Side-chain swaps in a minibinder for a DUF4440 protein

The starting design is a 72-residue minibinder whose two helices lie across the strands of a DUF4440 domain-containing protein from Actinomycetes. All structures and binding effects described here are computed, and none has been measured.

Target: MSDPADIEQLNTLNTAFIEACRLGSWPGLRKLLSDWFRYVDGTTGQMWDMAEYIADLEAHPDPTLRIDQVIIHMAGDTAGVTARTSNRSGTHNRYLDVYAREPSGWRCVQACVWPTQA

Starting design: NNEPLDPDQRRALRNTIASLEQFLREAIAAHRALRASGDRSSAARRARRSYRERKRVLRRVIRALKRWLRDN

Predicted starting complex, target first:
Amino acid sequence: MSDPADIEQLNTLNTAFIEACRLGSWPGLRKLLSDWFRYVDGTTGQMWDMAEYIADLEAHPDPTLRIDQVIIHMAGDTAGVTARTSNRSGTHNRYLDVYAREPSGWRCVQACVWPTQA
Amino acid sequence: NNEPLDPDQRRALRNTIASLEQFLREAIAAHRALRASGDRSSAARRARRSYRERKRVLRRVIRALKRWLRDN
Repeated sequence: MSDPADIEQLNTLNTAFIEACRLGSWPGLRKLLSDWFRYVDGTTGQMWDMAEYIADLEAHPDPTLRIDQVIIHMAGDTAGVTARTSNRSGTHNRYLDVYAREPSGWRCVQACVWPTQA
Repeated sequence: NNEPLDPDQRRALRNTIASLEQFLREAIAAHRALRASGDRSSAARRARRSYRERKRVLRRVIRALKRWLRDN
């Protein structure tokens, strides 16, 4: 059974992650991401390191980004957050973000995103 | 977690697991290289602890994700 405090914290982190994407704001993400964070293209499996991800985030703010179907999948000191995103441009994606409990708290160790149909 | 995974989610989870396994191999290699250097400095000792912790976290995460894929 999942700890309610952990679920609440992960919901908060997920919301903060999305807000950072809306703003293209790396300072908002710095405490959310593990030092070993990597981004993965969910279709191809290609990996981007943190510097590549940050550059893309800052270059492409998405202020109309919305999420729904948020599900937190708890497994002890590991969690997966899945959701759907959409924006006013008609872009639709799904993501799977993996969090691990580190000494400093929950941190996202990997984000994985793939396109979907509306 | 008992929720079914759709095919795209399963692919994403497989890709996630593969990426983390590559991460783990990199950490293992880096830790081995640092141990082989013989460096006994405080900085080297901290680095070895950091790699051990990273390997421990990665193994735990990979195990959990594989279980999720298997069960759903």

The binder's first helix runs from the target's Trp114, past Gly42, Gln110 and Met47, to Trp36 and Arg38. The second helix returns from the target's Trp36 and Pro103, over Asp77, Thr78 and Val98, to His73 and Leu96. Each mutant carries one swap, made in the best design so far and compared with it.

What does R54A, in the second helix, do? It is predicted to weaken binding greatly, and the starting design stays. The binder's Arg54 rests against the target's Trp36, whereas the alanine mutant cannot be placed on the target with confidence. A methyl group may be too short to cover the ring, but without a reliable structure that is only an inference.

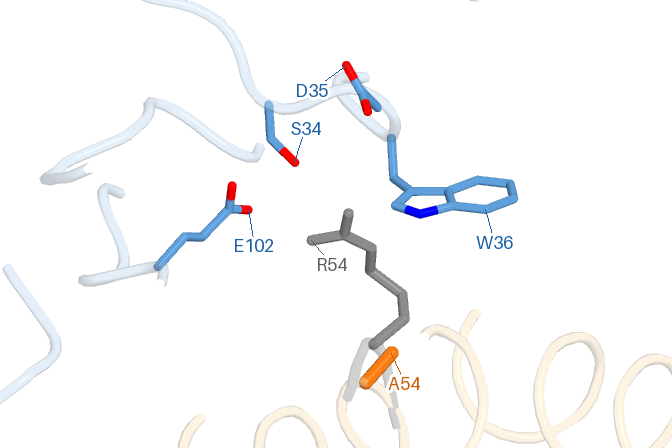
R54A, laid onto the earlier design's pose near target Trp36, with the old side chain gray, the new one orange and target residues blue. Here and below, any dashes link polar atoms that lie close in one sampled model; the text counts only contacts that most of the models share.

How does Q9E fare, early in the first helix? The calculation favors it. The binder's Gln9 lies against the target's Trp114, and glutamate keeps that contact while adding a salt bridge to the target's Arg94. The two side chains are nearly the same shape, so the new charge is the likely benefit. This mutant becomes the best design so far.

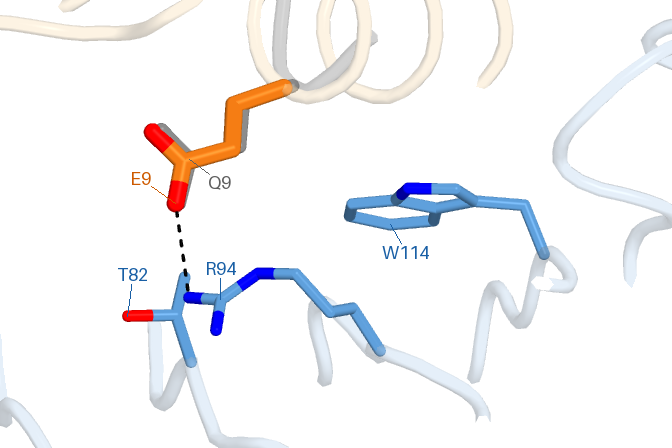
Q9E with target Thr82, Arg94 and Trp114.

What about Q22D, further along that helix? Predicted binding is about the same, and the swap is not kept. The binder's Gln22 touches the target's Met47, while the shorter, charged aspartate finds no lasting partner. That contact seems to contribute little.

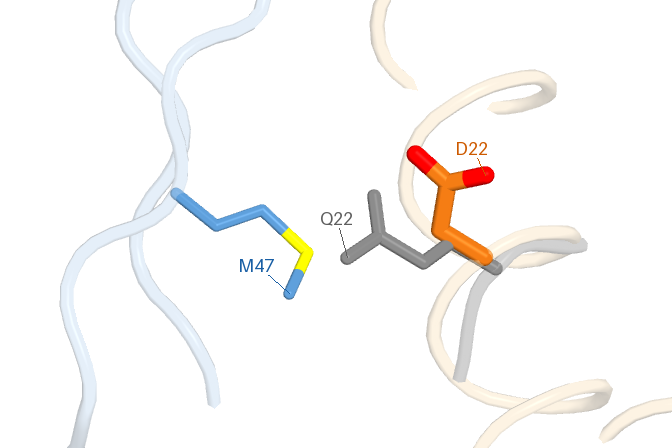
Q22D beside target Met47.

What happens with F23N, one residue on? This swap is strongly favored by the calculation and is carried forward. The binder's Phe23 sits against the target's Trp36 and Arg38, whereas asparagine hydrogen bonds to the backbone of Trp36. In the second helix, the binder's Glu53 now lies against the target's Trp36 as well as Pro103, although binder Arg54 comes close to the like-charged target Arg38. A small amide probably suits this spot because it satisfies an exposed backbone group and leaves room for the other helix.

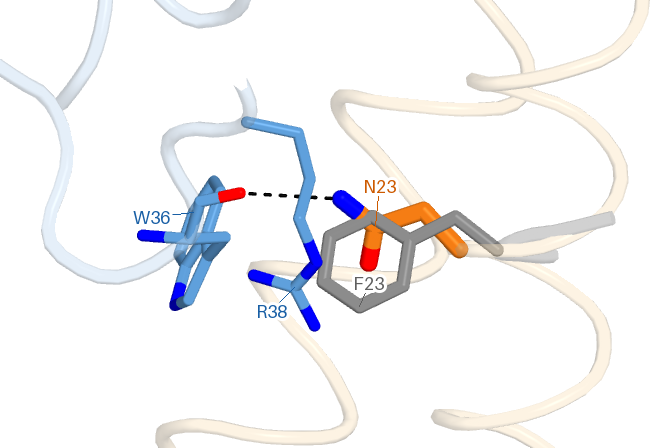
F23N with target Trp36 and Arg38.

How does N15Y, in the middle of the first helix, compare? It is predicted to strengthen binding, and it joins Q9E and F23N in the best design so far. The binder's Asn15 hydrogen bonds to the backbone of the target's Gly42 and touches Gly45. Tyrosine gives up that bond but spreads over the target's Val40, Gly42, Thr43, Thr44 and Gly45. Glycines leave the backbone open to a flat ring, which may explain the gain. The binder's Arg11 takes over the bond to Gly42 and its Ser19 reaches target Val40, while its Thr16 loses a backbone hydrogen bond to target Gln110.

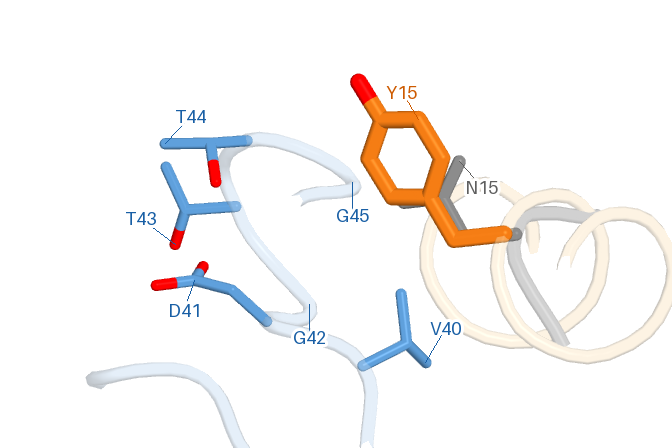
N15Y with the target stretch from Val40 to Gly45.

What comes of R60W in the second helix? The calculation has no clear preference, so arginine stays. The binder's Arg60 rests on the target's Asp77 and hydrogen bonds to the backbone of Arg101. Tryptophan keeps only the Asp77 contact, suggesting that the bond is dispensable or that the broad ring compensates.

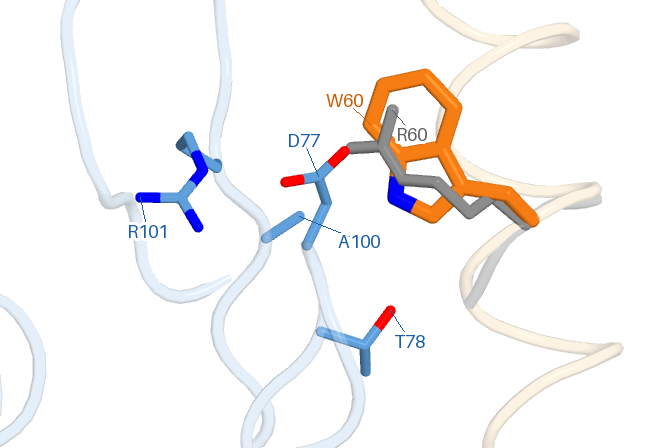
R60W with target Asp77, Thr78, Ala100 and Arg101.

Does E26T, late in the first helix, change anything? It leaves predicted binding essentially level and is set aside. The binder's Glu26 forms a salt bridge with the target's Arg38, and threonine makes no persistent contact. A salt bridge at the rim competes with water, which may be why losing it costs so little.

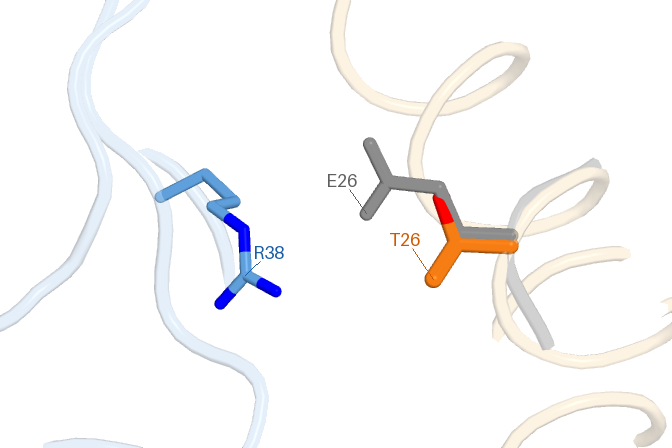
E26T near target Arg38.

And E26R, at the same position? It too is neither favored nor disfavored, and glutamate remains. The binder's new arginine gives up the bridge to the target's Arg38 and has no regular contact. A long, flexible side chain can presumably turn away from a like charge.

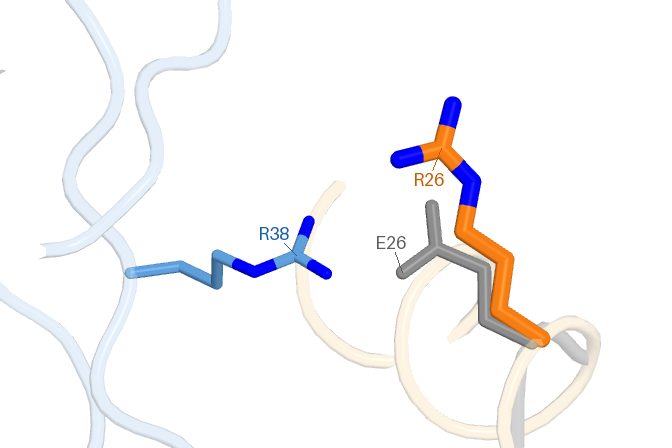
E26R near target Arg38.

What is the effect of R54Q? Predicted binding hardly moves, and the swap is not adopted. Glutamine still rests on the target's Trp36 and removes the positive charge near Arg38. Elsewhere, binder Asn1 touches target His73, binder Asp6 forms a salt bridge with target Arg94, and binder Leu20 meets target Val109, all without net gain. Together with R54A, this suggests that reaching Trp36 matters more than charge, though alanine was tried in an earlier design.

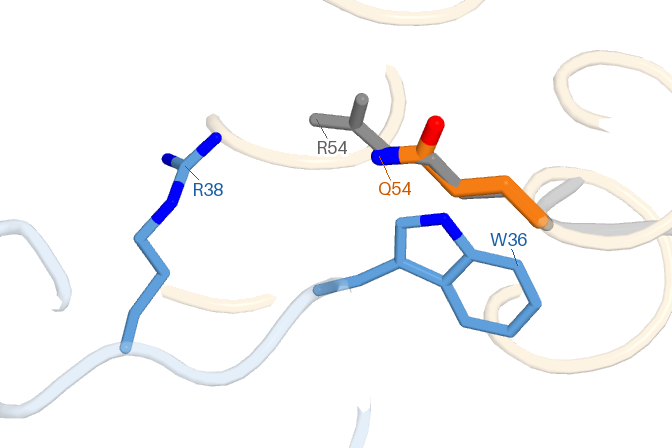
R54Q with target Trp36 and Arg38.

How does A12S do in the first helix? The calculation rates it about equal, so alanine stays. Both side chains sit against the target's Trp114. Serine is small enough to fit, but its hydroxyl picks up no hydrogen bond to the target.

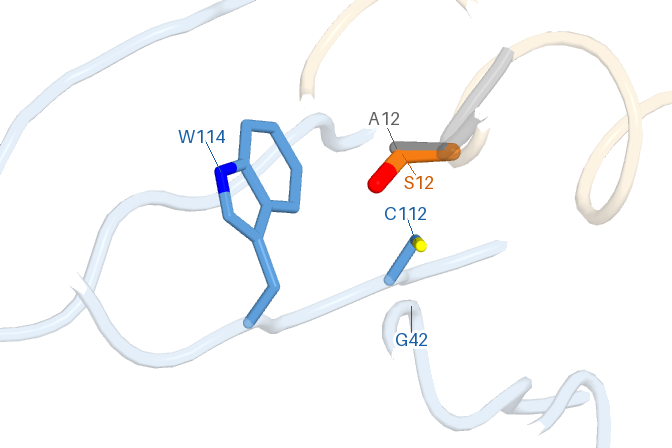
A12S with target Gly42, Cys112 and Trp114.

What does Q22W bring? It makes no real difference to predicted binding and is not kept. Tryptophan lies on the target's Met47, as the binder's Gln22 does. With aspartate also neutral here, the position appears indifferent to both size and charge.

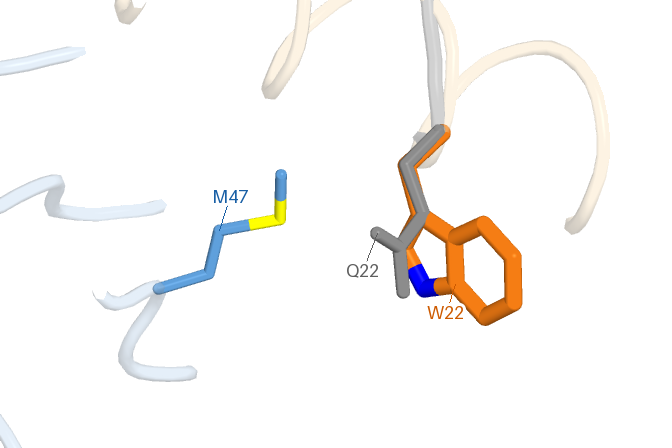
Q22W beside target Met47.

How about A18L, one helical turn earlier? Binding is predicted to stay much as it is, and the best design so far stands. The binder's Ala18 only grazes the target's Met47, and leucine does the same. Extra hydrophobic bulk probably offers little when it has no surface to settle on.

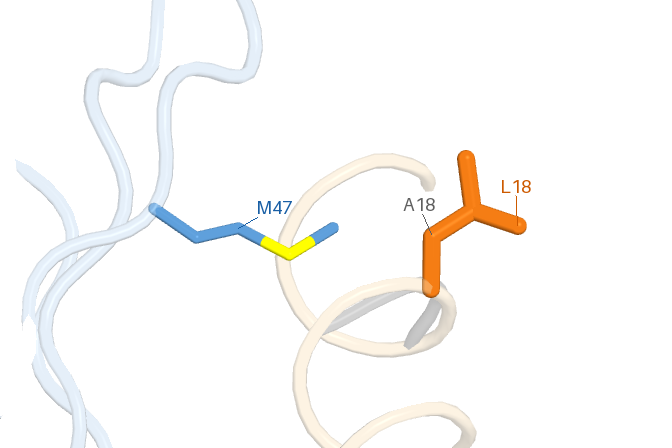
A18L near target Met47.

Where does A12H lead? It is disfavored by the calculation and is dropped. Histidine keeps alanine's contact with the target's Trp114, touches Cys112 and Gly42, and hydrogen bonds to the Gly42 backbone. Binder Asp8 also gains a hydrogen bond to target Trp114, and binder Thr16 recovers its bond to target Gln110. However, the binder's Arg11 loses its bond to Gly42, and its Tyr15 comes off the target's Val40 and Thr43. Unlike alanine or serine, the ring seems to crowd its neighbors away from this loop, outweighing the contacts it adds.

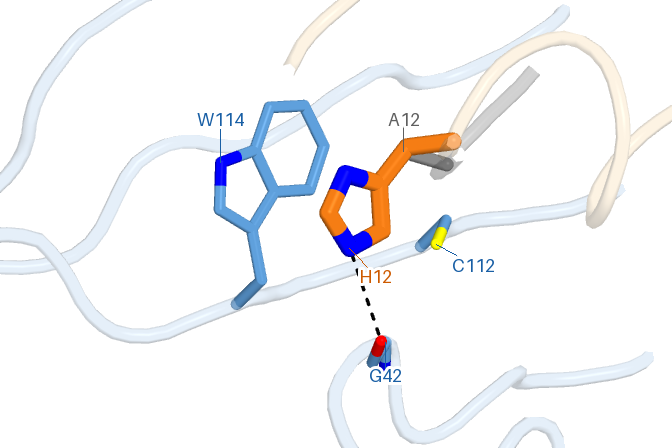
A12H with target Gly42, Cys112 and Trp114.

What follows from R60H? Predicted binding is roughly unchanged, and arginine is retained. Histidine stays against the target's Asp77 and trades the hydrogen bond to the Arg101 backbone for one to Thr78. All three residues tried here touch Asp77, and the choice of hydrogen bond appears to matter little.

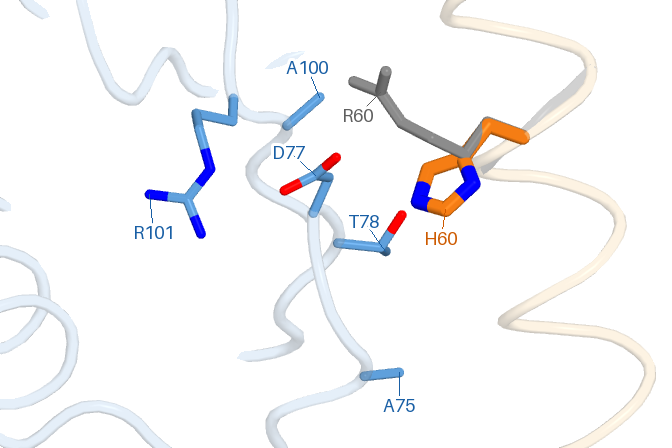
R60H with target Ala75, Asp77, Thr78, Ala100 and Arg101.

Does E53D, in the second helix, make a difference? The calculation finds little between them, so glutamate stays. The binder's Glu53 touches the target's Trp36 and Pro103, while aspartate, one carbon shorter, reaches only Trp36. The proline contact looks optional.

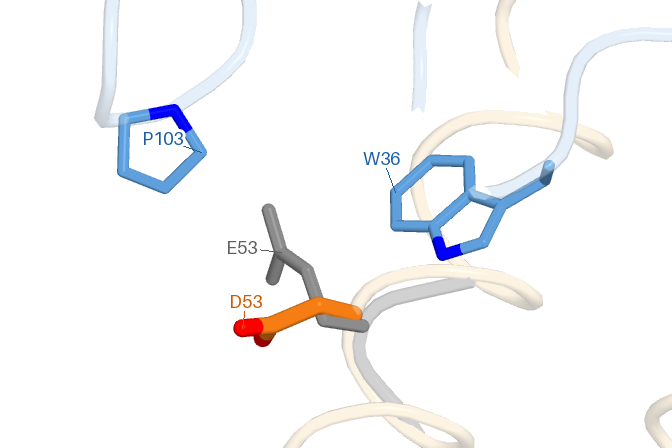
E53D with target Trp36 and Pro103.

How does L13M turn out in the first helix? It is predicted neither to strengthen nor to weaken binding appreciably, and leucine is kept. Both hydrophobic side chains rest on the target's Leu96, so they seem interchangeable. Elsewhere, binder Val61 gains a contact with target Val109 and binder Asp8 loses its contact with target Trp114.

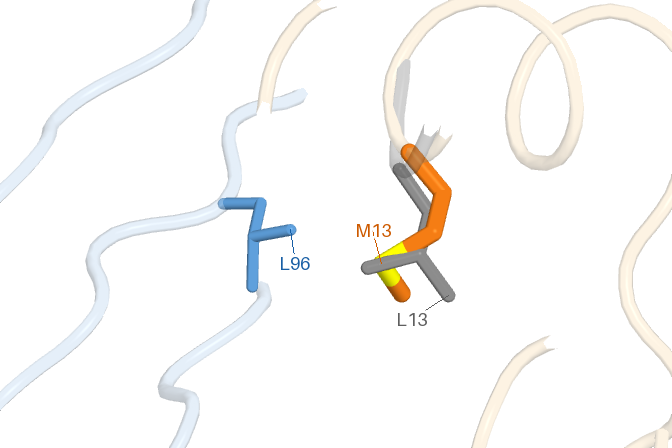
L13M beside target Leu96.

The best design overall carries Q9E, N15Y and F23N. The calculation strongly favors it over the start and models its interface with confidence.

Final design: NNEPLDPDERRALRYTIASLEQNLREAIAAHRALRASGDRSSAARRARRSYRERKRVLRRVIRALKRWLRDN

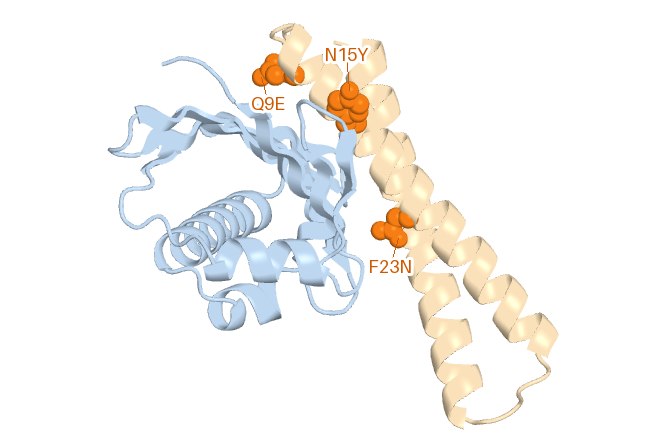
The final complex, with the target pale blue, the binder pale orange and the side chains that differ from the start as orange spheres.

Along the binder's first helix, the predictions favor an acid at position 9 to pair with the target's Arg94, a tyrosine ring at 15 to cover the target's Gly42 loop, and a small amide at 23 to bond with the backbone of target Trp36. They also favor a small residue at 12, against target Trp114, and a side chain at 54 long enough to reach Trp36, whether arginine or glutamine.

Binder position 13 accepts leucine or methionine against target Leu96, and positions 18, 22, 26, 53 and 60 tolerate the swaps tried without gain. The binder's Val61, Leu65 and Trp68 also cover the target's strands, but their importance is untested. The predictions argue against trimming position 54 to alanine, keeping phenylalanine at 23, or adding bulk at 12 that disturbs the neighboring loop contacts.